Nanobody mutations against a Lactiplantibacillus DUF2969 domain-containing protein

The most distinctive residue of this site was a glutamine partway along a helix of the target, a DUF2969 domain-containing protein from Lactiplantibacillus. It lay among acidic residues and leucines, within reach of both CDR1 and CDR3 of the nanobody binder. All structures and binding effects described here were computed, and none was measured.

Target sequence: MARKDKAISVTLNETKVNGQPVTEVLIGKQVIGQVTQVGERFEAEMVSDNQPFAHTKSFDESLQEILSAYHLHKG

Starting nanobody: EVQLVESGGGVVQPGGSLRLSCAASGFTIYNYFTYWYRQAAGIERELIAYISRSGSIRYVDSVKGRFTISRDNSENTMYLQMNSLRAEDTGLYYCARDDEVYNYGEPEDTVYYHWGQGTLVTVSS

The two are predicted to dock like this:
């Protein structure tokens, strides 16, 4: 039996870095990662890294990669 | 109706192995991120492994090299092969699926998970 009892509050902040659109992903006031669109694909990057760790076909998939990686590190 | 049912837990000695199953119904397991969590007494649930829609697999450091996550599309089931089990692996193991509901422009975007009931793993001598 599935339950929906673990909600995580996530905020998205649209911004630009060197003229390039970037979506920052926040939990509370802390930026934990970002998603950038590269052509028809999306790149996910954790705030702790200077390079993408996932390349996905959709924004939602990149967002979920960031959230999943965050929870793995936070344990 | 979305359902996840864990099975395969039990009592094993240190160094032993178990294979957990997460049978999914109401959705196709390959279309979602799916997760294994565990919860020891007095501790919050801990994400230990996940597999993405595209098949990317990640593990928490404490289980790398000992646990293997996999999926079987024909059985619509996710597995967790647990080898070299330790006392600290004792806990209630849950599988989960993300419920990617995002509302851009809302005051608060929320991510929800669908959870199973859990299967108990006890590692003791």
């Amino acid at each position: 039996m599935a339950r929906k009892d673990k909600a995580i509050s996530v905020t998205l902040n649209e911004t630009k870095v060197n003229g390039q659109p970037v979506t920052e992903v926040l939990i509370g006031k802390q930026v934990i990662g970002q998603v950038t669109q590269v052509g028809e694909r999306f790149e996910a990057e954790m705030v702790s890294d200077n390079q993408p760790f996932a390349h996905t076909k959709s924004f939602d998939e990149s967002l979920q990669e960031i959230l999943s990686a965050y929870h793995l590190h936070k344990g | 109706e979305v359902q996840l049912v864990e099975s395969g837990g039990g009592v094993v000695q240190p160094g032993g192995s178990l294979r957990l199953s997460c049978a999914a119904s109401g959705f196709t397991i390959y279309n979602y991120f799916t997760y294994w969590y565990r919860q020891a007494a007095g501790i919050e649930r801990e994400l230990i492994a996940y597999i993405s829609r595209s098949g990317s697999i990640r593990y928490v450091d404490s289980v790398k090299g000992r646990f293997t996550i996999s999926r079987d599309n024909s059985e619509n089931t996710m597995y967790l092969q647990m080898n070299s089990l330790r006392a600290e692996d004792t806990g209630l193991y849950y599988c989960a699926r993300d419920d990617e509901v995002y509302n851009y422009g809302e005051p608060e975007d929320t991510v929800y998970y669908h959870w199973g009931q859990g299967t108990l793993v006890t590692v003791s001598s």

Numbering runs sequentially along each chain, with no antibody scheme. The glutamine was target Gln64, and the site followed its helix from Phe59 to Leu72. It also took in a target strand from Ile8 to Leu12, the loop before that strand, and Phe53 and Ala54. Each trial mutated the running best, which at first was the starting nanobody.

1. F33S+Y113L changed Phe33 in CDR1, which rested on target Glu61, Gln64 and Glu65, and Tyr113 in CDR3, which grazed target Arg3, Lys4, Ile8 and His71. The predicted effect was strongly negative, and the pair was dropped. The variant could not be placed reliably on the target. Losing a broad ring against the helix was a plausible cause, but the two mutations were not separated.

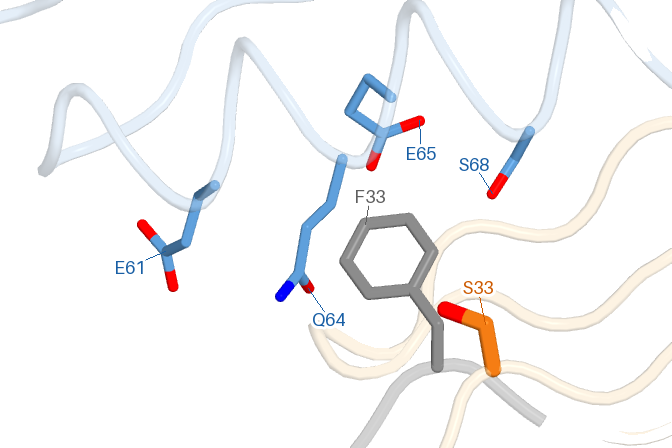
F33S is shown with the old side chain in gray, the new one in orange, and target Glu61, Gln64, Glu65 and Ser68 in blue. In every panel, a dashed line is a polar contact in that particular model; a bond that most other predictions lack is treated as absent in the text.

2. Y35H replaced a CDR1 tyrosine that hydrogen-bonded to target Gln64 and Ser68. This had a negative predicted effect, so the tyrosine stayed. No dependable model of the complex emerged. Histidine can form hydrogen bonds too, but it is shorter and may not have reached the same partners.

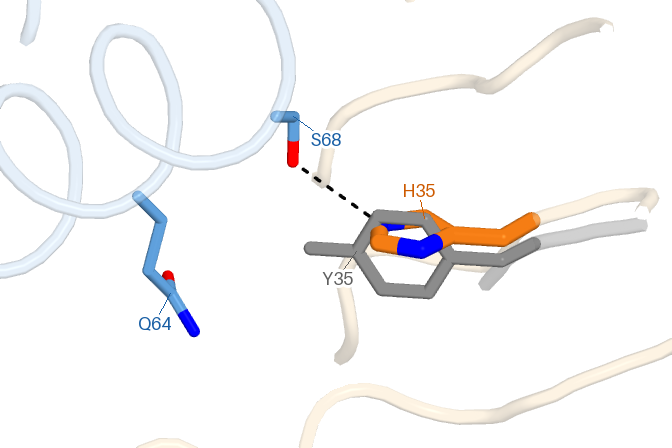
Y35H is shown beside target Gln64 and Ser68.

3. Y50S+T110V altered Tyr50 in CDR2, which hydrogen-bonded to target Glu65 and lay against Ser68 and Leu72, and Thr110 in CDR3, which touched target Ala7. The predicted effect was neutral, and neither was kept. Binder Ser50 hydrogen-bonded to target Ser68, and Val110 met target Lys6. Binder Ile57 gained a backbone bond with target Gly75, and Arg58 shifted its packing from target Phe53 to Ser68 and Ala69. Meanwhile, binder Phe33 lost target Glu61, and Tyr35 lost its bond to target Ser68. The gains and losses may have cancelled.

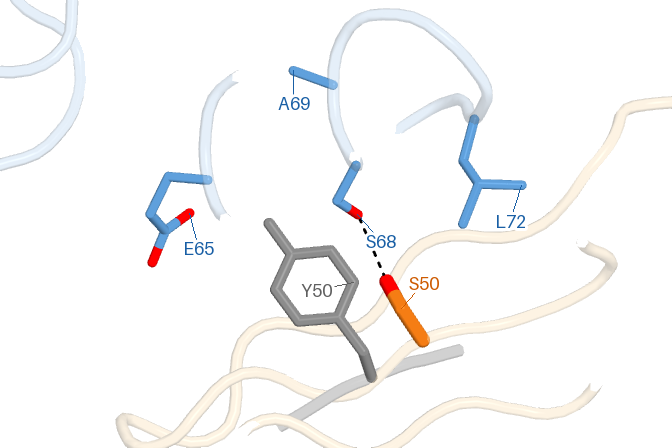
Y50S appears with target Glu65, Ser68, Ala69 and Leu72.

4. F33D+D109I replaced binder Phe33 on the target helix and CDR3 Asp109, which leaned on target Val10. The pair was rejected, with a strongly negative predicted effect and no trustworthy structure. A carboxylate beside target Glu61 and Glu65 would probably be repelled, although this trial could not apportion the loss between the mutations.

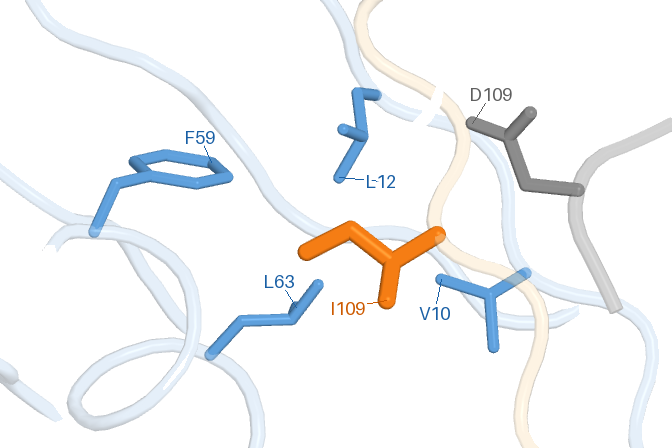
D109I is shown with target Val10, Leu12, Phe59 and Leu63, the variant overlaid on the earlier design's pose.

5. R53Q exchanged a CDR2 arginine that hydrogen-bonded to target Ser58 and formed a salt bridge with Glu61. The predicted effect was negligible, and the running best stood. The glutamine still lay against target Glu61, while contact with target Leu63 passed from binder Tyr102 to Tyr104. The salt bridge apparently added little, as is common for charge pairs exposed to water.

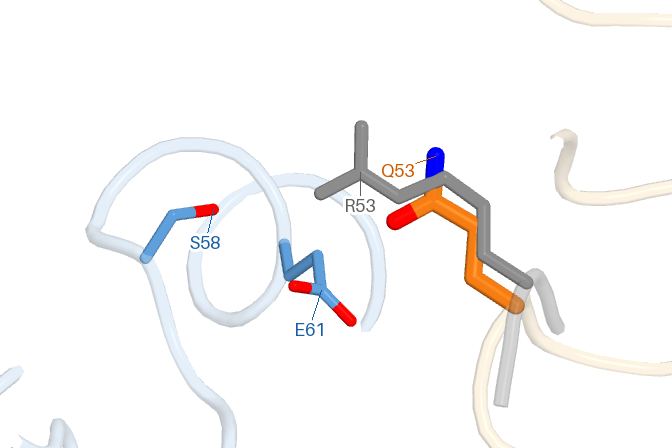
R53Q is drawn next to target Ser58 and Glu61.

6. E100L+E108S changed two CDR3 glutamates: Glu100 touched target Gln64 and sat near the like charge of target Asp60, while Glu108 brushed target Ser9 and Val10. The predicted effect was positive, and this became the running best. Leu100 nestled against target Leu63, Gln64 and Leu67, Ser108 paired its backbone with target Val10, and binder Asp98 gained a hydrogen bond to target Gln64. Relief of repulsion, burial of the leucines and strand pairing could all have helped, so neither mutation could take sole credit.

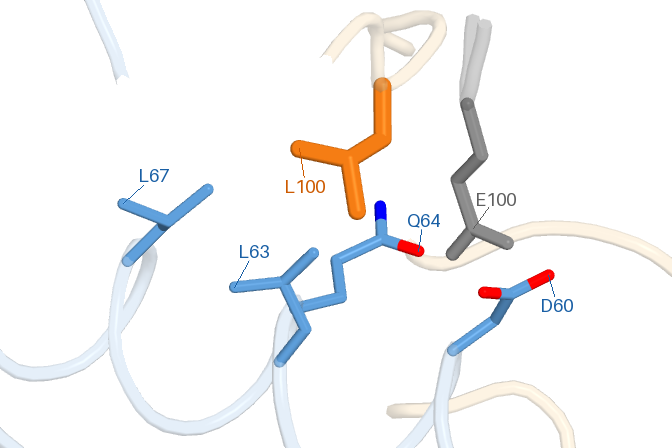
E100L is shown among target Asp60, Leu63, Gln64 and Leu67.

7. Y112N replaced a CDR3 tyrosine that by now only skimmed target Lys4 and Asp5. Predicted binding was essentially unchanged, and the mutation was not adopted. The asparagine found no stable partner, and binder Arg53 stopped packing against target Glu61. The ring had probably contributed little at this edge of the site.

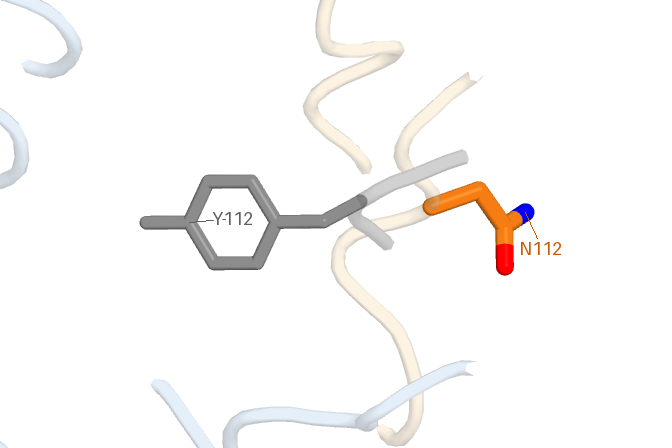
Y112N is shown with the old binder overlaid on the new pose and no target residue near enough to draw.

8. F33D+T110D put aspartates in place of binder Phe33, still on target Glu61, Gln64 and Glu65, and binder Thr110, in light contact with target Ala7 and Ile8. A strongly negative predicted effect ruled the pair out, and its binding geometry was uncertain. F33D, shared with trial 4, was the likelier cause, though it was never tried alone.

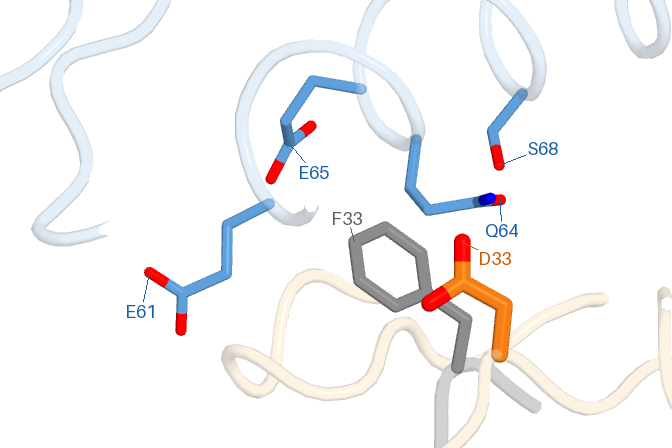
F33D appears beside target Glu61, Gln64, Glu65 and Ser68.

9. Y50R substituted the CDR2 tyrosine that bonded to target Glu65 and covered Ser68 and Leu72. The predicted effect was strongly negative, so Tyr50 remained. No reliable pose was available to explain it. Arginine could in principle pair with the glutamate, but its long, charged side chain may have fitted poorly over this part of the helix.

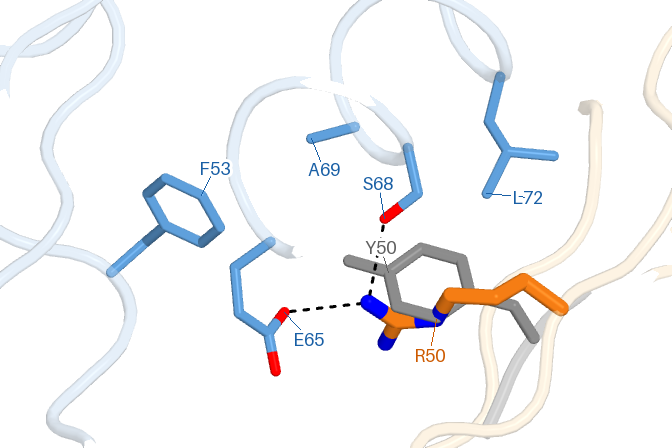
Y50R is shown with target Phe53, Glu65, Ser68, Ala69 and Leu72.

10. R58Y+P107Q changed CDR2 Arg58, which lay on target Phe53 and hydrogen-bonded to its backbone, and CDR3 Pro107, which grazed target Val10 and Thr11. The predicted effect came out negative, and both were discarded. Tyr58 made only glancing contact with target Glu65 and Leu72, while Gln107 formed a backbone hydrogen bond to target Thr11. Losing the hold on target Phe53 may have outweighed that bond, or removing the proline may have loosened the loop.

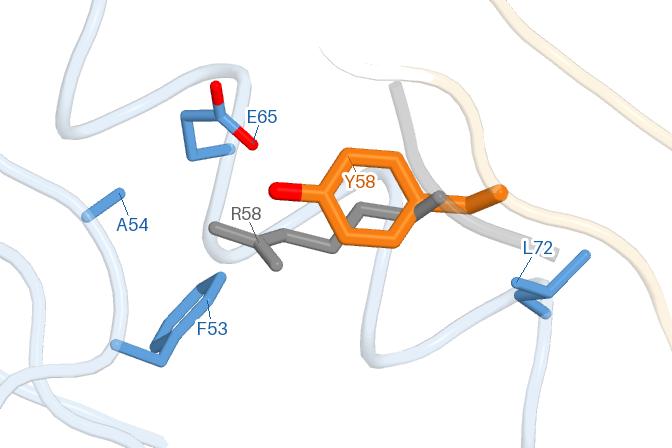
R58Y is drawn with target Phe53, Ala54, Glu65 and Leu72.

11. G105T+E106D altered CDR3 Gly105, whose backbone bonded with that of target Leu12, and Glu106, which brushed target Val10 and Thr11. With a neutral predicted effect, the running best stayed. Neither new residue held a steady contact, and packing was lost between binder Glu46, Arg53 and Tyr102 and target Gly75, Glu61 and Leu12, respectively. The contacts did not explain why this cost so little.

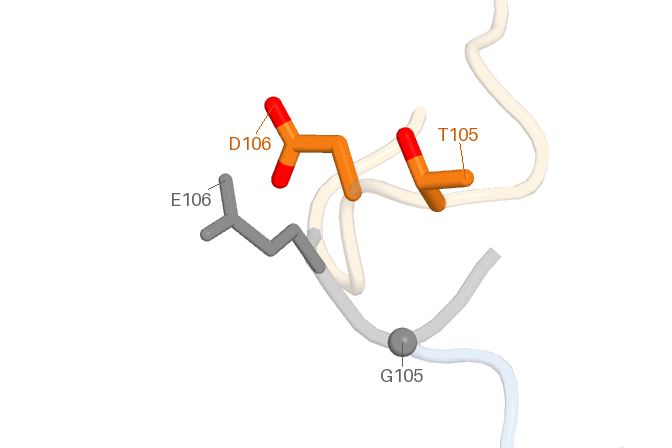
G105T+E106D is shown with the old binder overlaid on the new pose and no target residue within drawing range.

12. F33M placed methionine where the CDR1 ring met target Glu61, Gln64 and Glu65. Its predicted effect was strongly negative, and it was dropped. The complex could not be modelled with confidence. Because this mutation came alone, it suggested that hydrophobicity was not enough and that the flat, rigid shape of phenylalanine mattered.

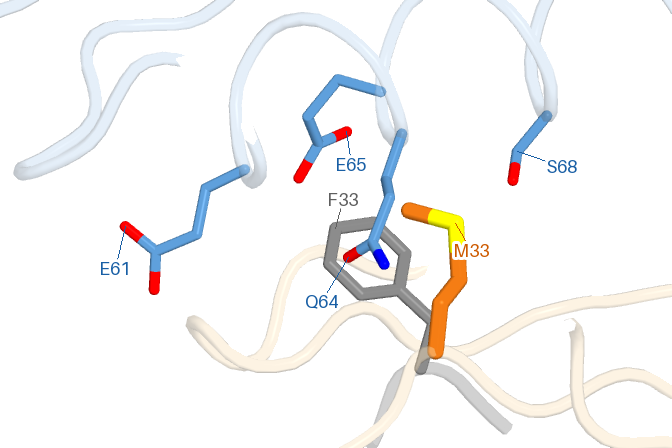
F33M is shown against target Glu61, Gln64, Glu65 and Ser68.

13. Y50F removed just the hydroxyl from binder Tyr50, which hydrogen-bonded to target Glu65 and rested on Ser68 and Leu72. The predicted effect was strongly negative, no convincing pose remained, and tyrosine was retained. Serine had been tolerated here alongside T110V, with a hydrogen bond of its own, whereas arginine had not. A hydroxyl able to bond to the helix therefore seemed more important than the ring.

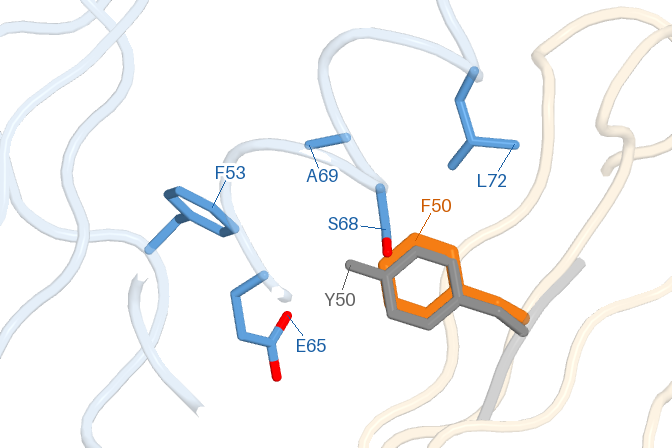
Y50F appears with target Phe53, Glu65, Ser68, Ala69 and Leu72.

14. D98M replaced the CDR3 aspartate that hydrogen-bonded to target Gln64. A positive predicted effect made this the running best. Met98 bonded to target Gln64 through its backbone, and binder Ser108 gained a backbone bond to target Ser9. Burying a carboxylate is costly, so an uncharged side chain probably suited the area near target Leu67 better.

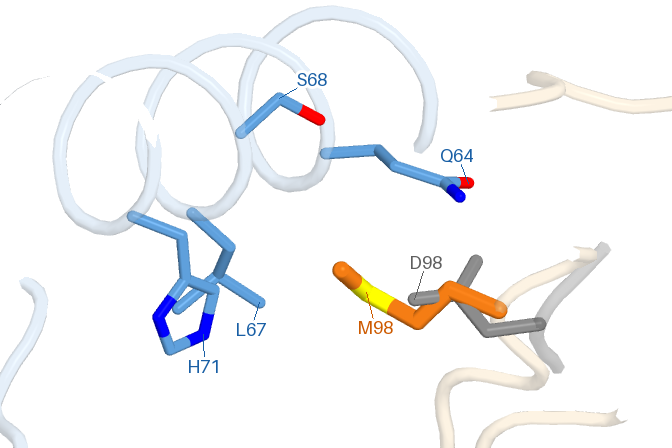
D98M is shown near target Gln64, Leu67, Ser68 and His71.

15. S52K+N103S changed two residues in light contact, CDR2 Ser52 with target Glu65 and CDR3 Asn103 with target Val10, Thr11 and Leu12. The predicted effect was negative, and neither went forward. Lys52 formed a salt bridge with target Glu65, Ser103 grazed only target Leu12, and binder Met98 reached target Leu67. However, binder Tyr50 lost its bond to target Glu65, and binder Arg53 and Arg58 lost their packing against target Glu61 and Phe53, respectively. The lysine may have disrupted the CDR2 contacts by competing for the glutamate, though N103S could also have contributed.

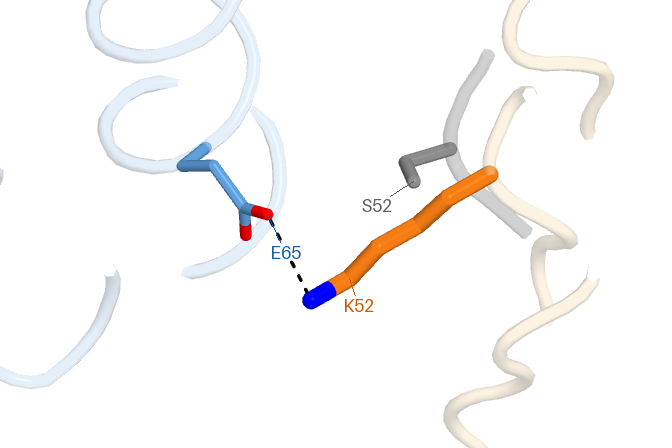
S52K is drawn beside target Glu65.

16. F33Q put glutamine in place of the CDR1 ring spanning target Glu61, Gln64 and Glu65. Here the predicted effect was strongly negative, and Phe33 stayed. Gln33 touched target Gln64 and hydrogen-bonded to Ser68, but no longer covered either glutamate. New contacts from binder Met98 to target Leu67 and from binder Tyr113 to target Ile8 apparently could not make up for the ring's broad face.

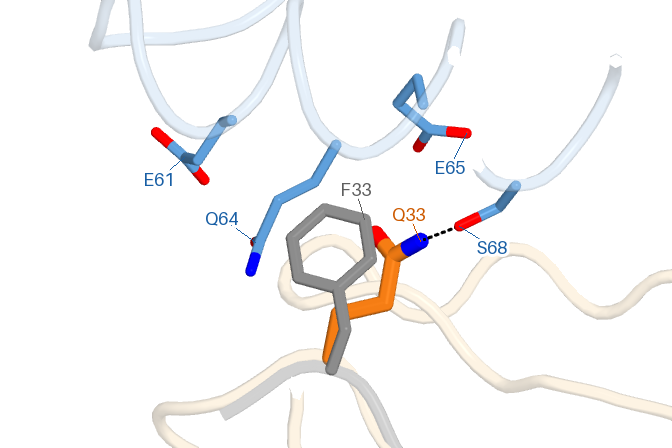
F33Q is shown with target Glu61, Gln64, Glu65 and Ser68.

17. D109L replaced a CDR3 aspartate that now only brushed target Ala7, Ile8 and Ser9. The predicted effect was positive, and the variant became the running best. Leu109 settled against target Val10, Leu12 and Leu63 and paired its backbone with Val10. Binder Pro107 gained a backbone bond with target Leu12, while Ser108 gave up its bonds to target Ser9 and Val10. Binder Met98 traded its bond to target Gln64 for contact with Leu67. The leucine probably covered a hydrophobic patch between strand and helix that suited aspartate poorly. Any similar benefit from isoleucine in trial 4 could have been masked by F33D.

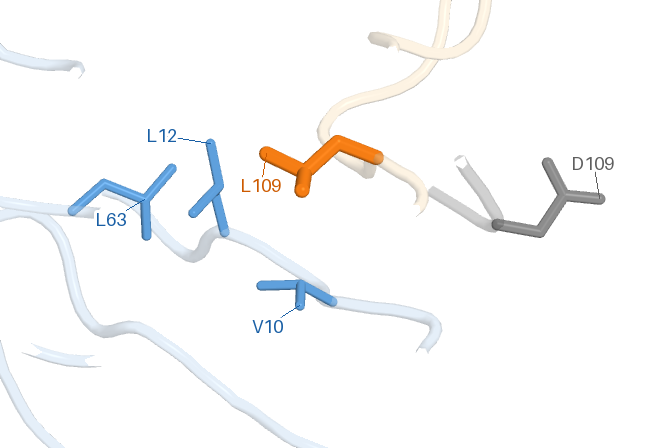
D109L is shown with target Val10, Leu12 and Leu63, the old binder overlaid on the new pose.

The best design overall carried D98M+E100L+E108S+D109L. Its predicted binding ranked far above that of the start, and its interface was modelled with confidence.

Final nanobody: EVQLVESGGGVVQPGGSLRLSCAASGFTIYNYFTYWYRQAAGIERELIAYISRSGSIRYVDSVKGRFTISRDNSENTMYLQMNSLRAEDTGLYYCARMDLVYNYGEPSLTVYYHWGQGTLVTVSS

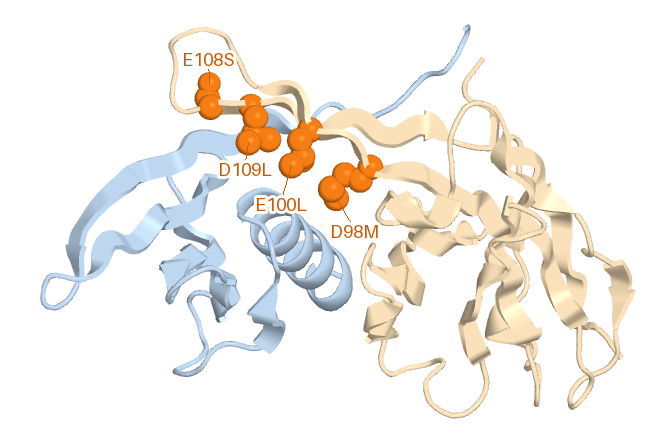
The final complex is shown with the target in pale blue, the binder in pale orange, and side chains that differ from the start as orange spheres.

Against this target, the predictions favored a less acidic, more hydrophobic CDR3, and every retained mutation removed a carboxylate. Binder Met98 covered target Gln64 and Leu67, binder Leu100 covered target Asp60, Leu63 and Gln64, and binder Leu109 bridged strand and helix. Serine at binder position 108 was retained but never tested alone. The loop also ran along the target strand, with binder Pro107, Leu109 and Val111 bonding backbone to backbone with target Leu12, Val10 and Ile8.

Along the helix, the predictions favored phenylalanine at binder position 33, tyrosine at 35 to bond with target Ser68, and a hydroxyl-bearing side chain at 50. Arginine at binder position 58, which held target Phe53 and Glu65, also looked worth keeping, although that evidence came from a double mutation. Binder positions 53, 105, 106 and 112 tolerated the changes tried.

The predictions argued against replacing the binder's Phe33 ring, putting phenylalanine or arginine at position 50, or leaving acids facing the target's hydrophobic patch. Adding positive charge near target Glu65 brought no predicted gain in either variant that tried it, so shape and existing hydrogen bonds appeared to be better guides there than charge pairing alone.